Side-chain changes in a minibinder against LsrR

The target is LsrR, a DeoR-family DNA-binding transcriptional regulator from Alphaproteobacteria. Its site is a largely nonpolar surface of loops and helices, with several prolines in the middle and charged residues at the rim.

Target sequence: MSAAPINRPDIDLKSDDAVARAGWLYYAGGMTQDQIAAEMGISRQRAQRLVSRAVANGLIKVRLEHPLAACLELEARLRDRYGLIECRVAPMLGTSADPARVIAAAAASLFEKVLARAEPQVIGVGTGRALRAMSDELQEGTCDRHRLVSLIGNISIDGSATMFEVILYIASRLNAPHYPMPVPVISSTREERDAFLALKPVQAVHRLGRKADAIFVGIGQMNNQAPLFLDGFVSEQELSEVRSLGGIGEVAGHIYDANGHYIDSEIHGRMAGIRVEPGLERLAVGIAAGASKIDAIRGALNGRIINGLVTDEATATALL

Starting binder, 63 residues: MTKEEKRERIYQAIFDLYIDFLKDILKKSDEDDGDDDDKALEKFVVALEKFLKEFQKLKAMLN

Binder helix 1 runs past target I155, P182, F196 and L199, while helix 2 covers target Y179, P180 and V205 and continues toward F164. All structures and binding effects described here are computed, not measured. Each step is compared with the working design, the best variant up to that point.

Step 1. F21->L, in helix 1, is predicted to be deleterious. The phenylalanine rests against target P182, and the leucine variant cannot be placed reliably on the target. Aromatic faces pair well with proline rings, which may be why leucine is a poor substitute. F21 stays.

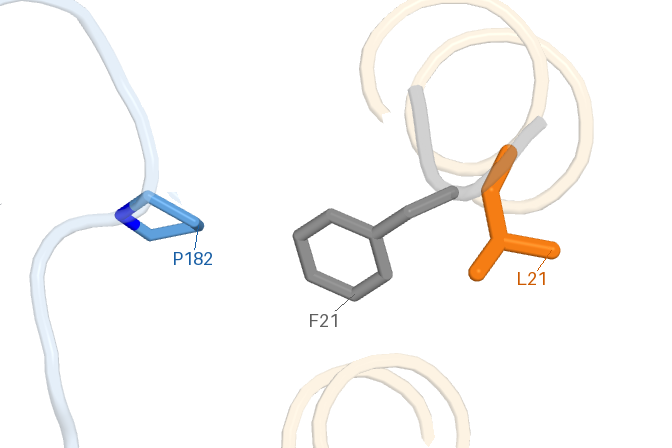
F21->L beside target P182, with the old side chain in gray, the new one in orange and target residues in blue. Each close-up shows one of several predicted models, with close polar atoms joined by dashes; a bond that most other predictions lack is treated as absent in the text.

Step 2. The calculation disfavors S29->D, at the end of helix 1. Serine lies against target K200 and hydrogen-bonds to its backbone, whereas the variant has no dependable binding geometry. Aspartate probably fits badly because it is larger, charged and unable to donate a hydrogen bond. S29 is retained.

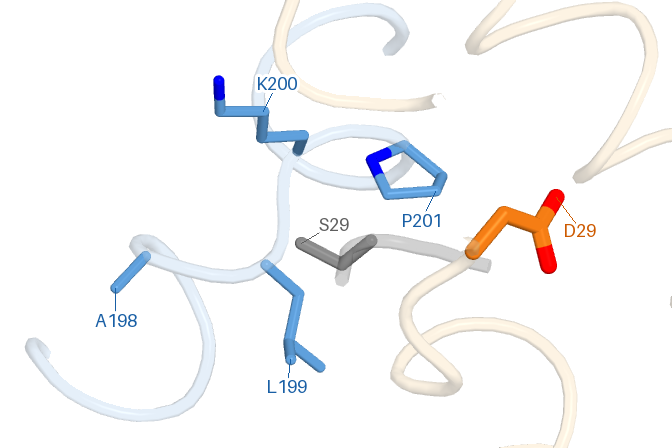
S29->D near target L199, K200 and P201, with the variant overlaid on the earlier design's pose.

Step 3. D38->E, early in helix 2, is predicted to be beneficial. Aspartate only just reaches target R147, but glutamate forms a salt bridge with it. The charge is unchanged, so the extra methylene likely supplies the necessary reach. E38 enters the working design.

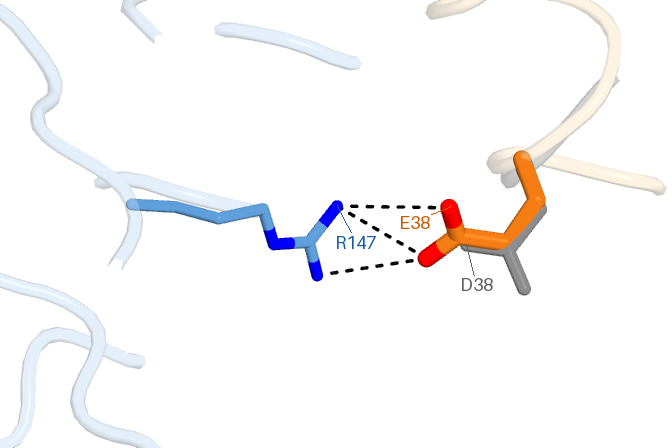
D38->E and target R147.

Step 4. Y18->M/I25->M/L41->I/K59->S, spanning both helices, is strongly disfavored. Beforehand, binder Y18 contacts target I155 and hydrogen-bonds to the P182 backbone, I25 meets target L199 and P201, L41 sits among target Y179, A204 and V205, and K59 grazes target E165. The variant's placement is uncertain. Reshaping three packed side chains plausibly costs too much, but no single change can be blamed, and none is kept.

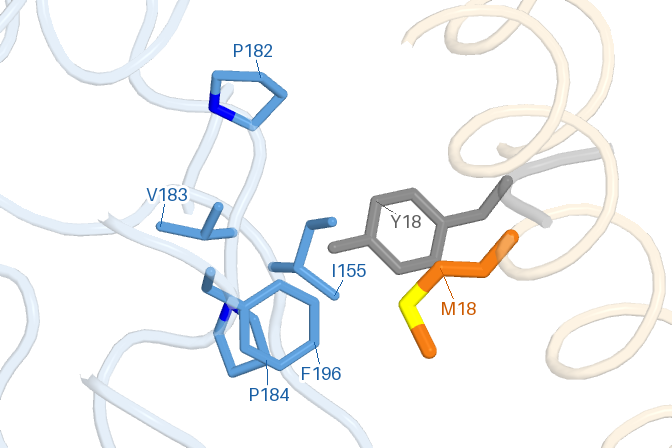
Y18->M among target I155, P182, P184 and F196.

Step 5. For F51->V, in helix 2, the prediction is strongly deleterious. Binder F51 lies against target F164, and with valine no reliable complex emerges. The short, branched side chain presumably cannot replace a contact between two aromatic rings. F51 remains.

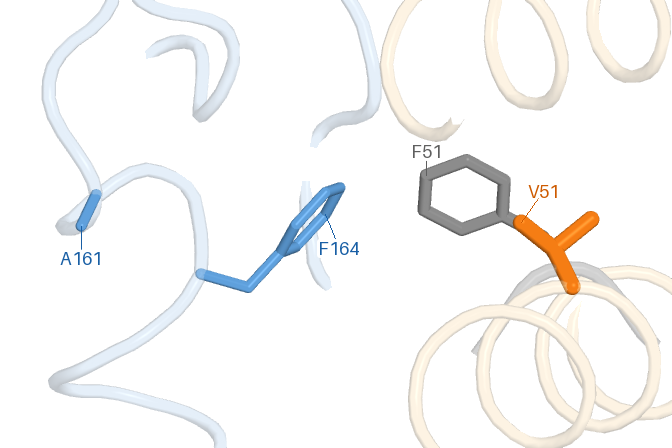
F51->V near target A161 and F164.

Step 6. S29->D, now made in the design carrying E38, is disfavored. Here serine touches target L199 and still bonds to the K200 backbone, while the aspartate variant again lacks a trustworthy pose. The nearby lysine's positive charge apparently does not make up for losing the hydroxyl, and serine stays.

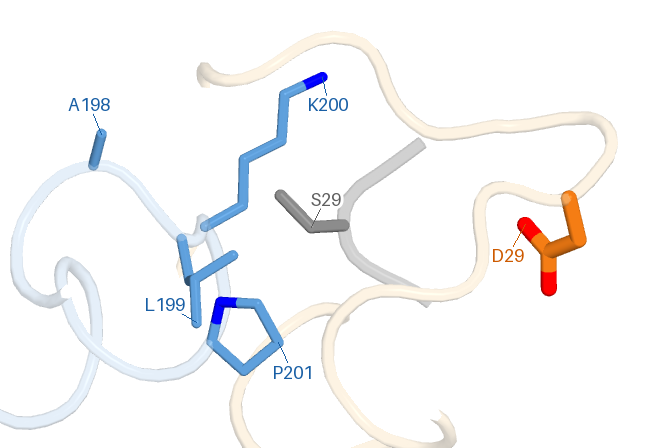
S29->D superimposed on the earlier design's pose, alongside target A198 to P201.

Step 7. The calculation strongly disfavors A40->Y, in helix 2. Alanine makes only glancing contact with target K200, P201 and A204, and the tyrosine variant cannot be positioned with confidence. Any space there is probably too small for a long, rigid ring. The change is dropped.

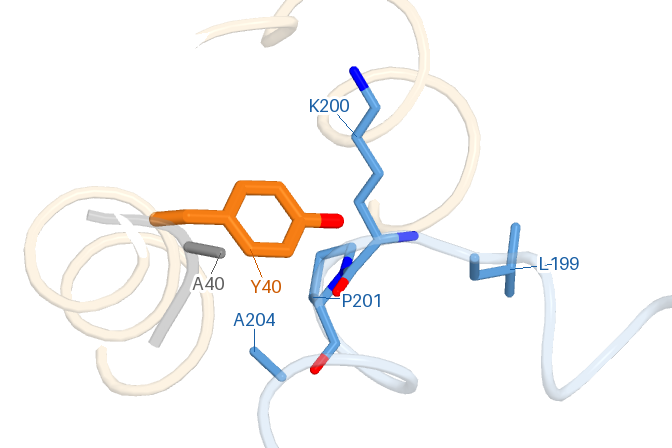
A40->Y near target K200, P201 and A204, overlaid on the earlier design's pose.

Step 8. K59->Q, late in helix 2, is predicted to be deleterious. The lysine, salt-bridged to target E165 in the starting model, only brushes it in the working design. Glutamine makes no consistent contact, while binder Y11 gains one with target S160. Loss of longer-range charge attraction may matter, but the contacts do not clearly explain the result. K59 is kept.

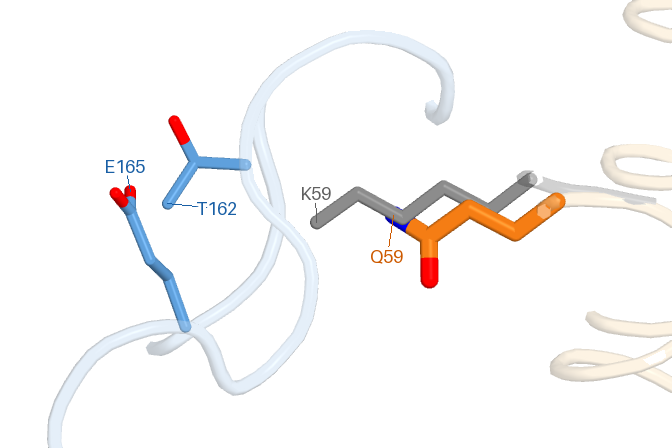
K59->Q with target T162 and E165.

Step 9. A40->I/F55->R, both in helix 2, is favored by the calculation. Isoleucine settles against target K200, P201 and A204, which alanine hardly reaches, suggesting room for a medium aliphatic group. Arginine trades the phenylalanine's contact with target A161 for a salt bridge to E165. Elsewhere, binder I25 loses its packing against target L199 and P201, as does S29 against L199. Either change could account for the gain, and both are carried forward.

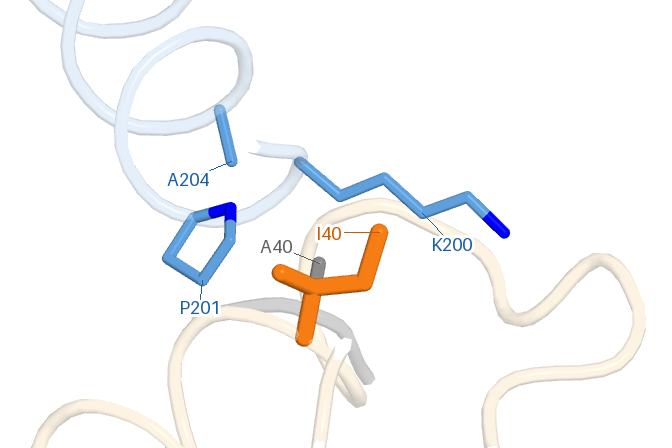
A40->I beside target K200, P201 and A204.

Step 10. K28->I, late in helix 1, is predicted to be strongly beneficial. Lysine has no stable partner on the target, whereas isoleucine lies against P201. Binder I25 also recovers target L199 and P201 and adds P182. The new nonpolar side chain appears to extend the hydrophobic patch and help seat this end of the helix. I28 joins the working design.

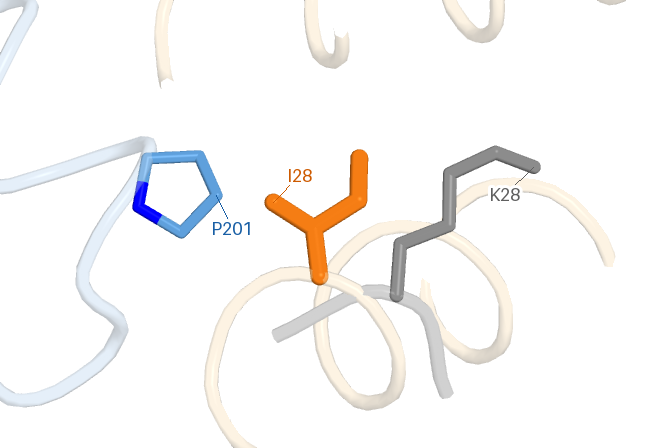
K28->I and target P201.

Step 11. F44->I, in the middle of helix 2, is strongly disfavored. Phenylalanine spans target Y179, P180, P182, P201 and V205, of which isoleucine keeps only P201. Binder Y18 also loses its hydrogen bond to the target backbone, and I25 its contact with target L199. New contacts elsewhere, such as binder L41 with target L208, evidently do not compensate. The ring seems to anchor the center of the interface and is retained.

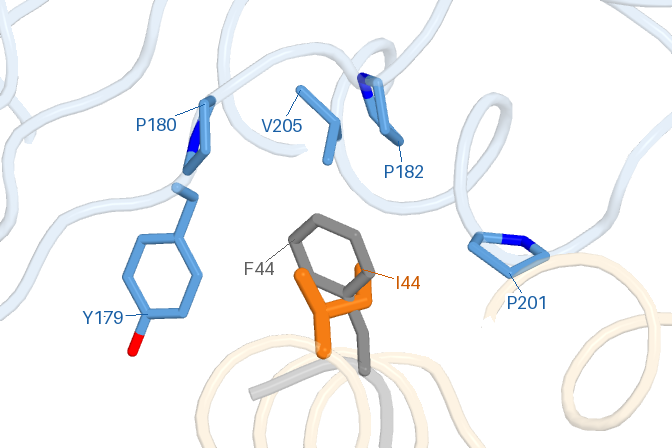
F44->I among target Y179, P180, P182, P201 and V205.

Step 12. The calculation favors Y18->W/I25->L/D32->S/R55->Y. In helix 1, tryptophan preserves the contact with target I155 and the bond to the P182 backbone, and its larger ring also reaches P184 and F196. L25 keeps only target P201. In the connecting loop, S32 skims target K200, where aspartate had no lasting contact, and neighboring binder D33 gains a salt bridge to that lysine. Y55 gives up arginine's bonds to target T162 and E165, instead lying against A161 and F164 and hydrogen-bonding to the A161 backbone. The aromatic changes are plausible contributors, though neither is tested alone. All four are adopted.

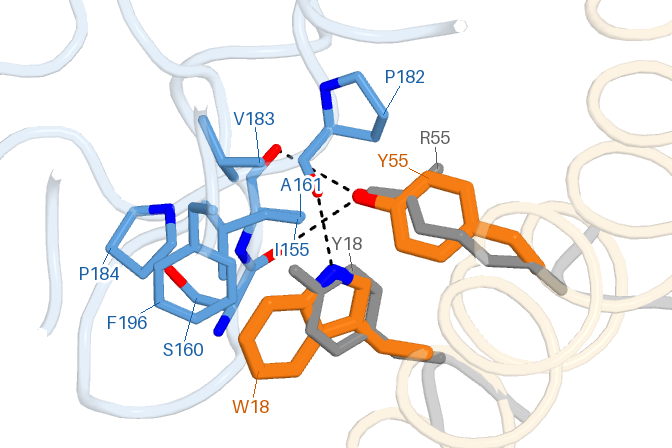
Y18->W and R55->Y with target I155, A161, P182, P184 and F196.

Step 13. L41->T/Y55->E, in helix 2, is predicted to be strongly deleterious. Threonine holds target Y179 but loses leucine's contacts with A204 and V205, and glutamate keeps none of tyrosine's interactions. The salt bridge from binder E38 also disappears, along with packing of Y11 on target S160 and I40 on A204. Poorer nonpolar coverage and repulsion from target E165 may both contribute, but cannot be separated. Neither change is kept.

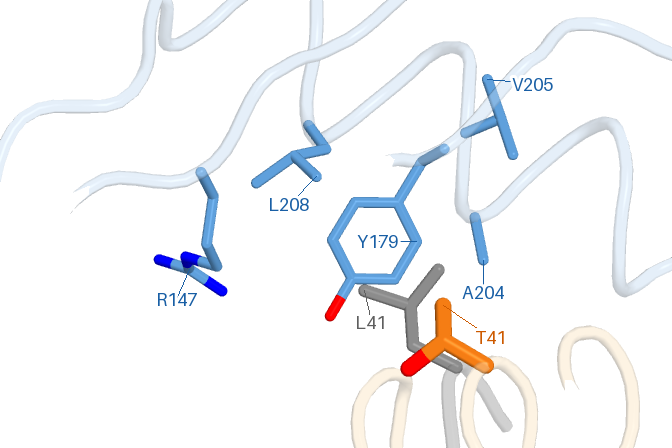
L41->T near target R147, Y179, A204, V205 and L208.

Step 14. D33->H, in the binder loop, is predicted to be neutral. The salt bridge to target K200 gives way to a marginal contact, and binder Y11 picks up target G159. This bridge may add little, as is common for exposed charge pairs. The working design keeps D33.

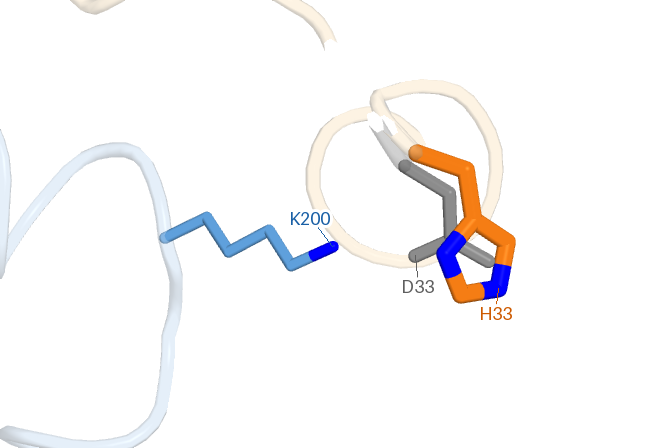
D33->H and target K200.

The best design overall comes from step 12 and is strongly favored over the start, with a confidently predicted interface. It carries Y18->W/I25->L/K28->I/D32->S/D38->E/A40->I/F55->Y.

Final sequence: MTKEEKRERIYQAIFDLWIDFLKDLLKISDESDGDDDEKILEKFVVALEKFLKEYQKLKAMLN

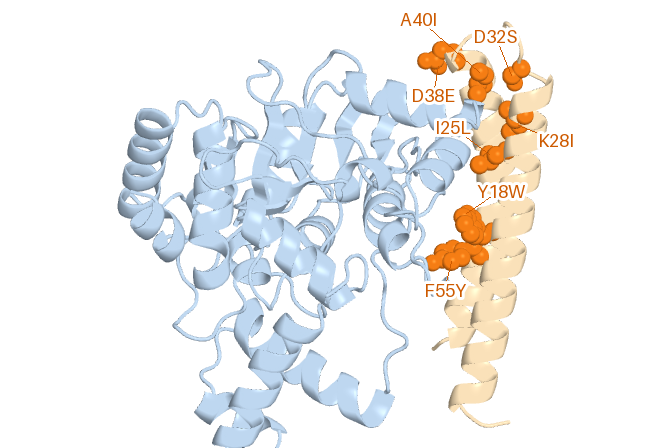
The final complex, with the target in pale blue, the binder in pale orange and side chains that differ from the start as orange spheres.

Against this target, the predictions favor a binder with aromatic anchors: F44 amid target Y179, the prolines and V205, F21 on target P182, and F51 on target F164. They also favor medium aliphatic side chains around target P201 and A204, most clearly binder I28, with I40 and L41 supported only by combined changes. Aromatics able to hydrogen-bond to the target backbone appear to suit binder positions 18 and 55, with the same caveat. At the rim, the calculation prefers a small hydroxyl at 29, an acid long enough to reach target R147 at 38, and lysine over glutamine at 59. It disfavors smaller aliphatic replacements for the phenylalanine anchors, a bulky ring at 40, aspartate at 29, and a small polar residue at 41 paired with an acid at 55.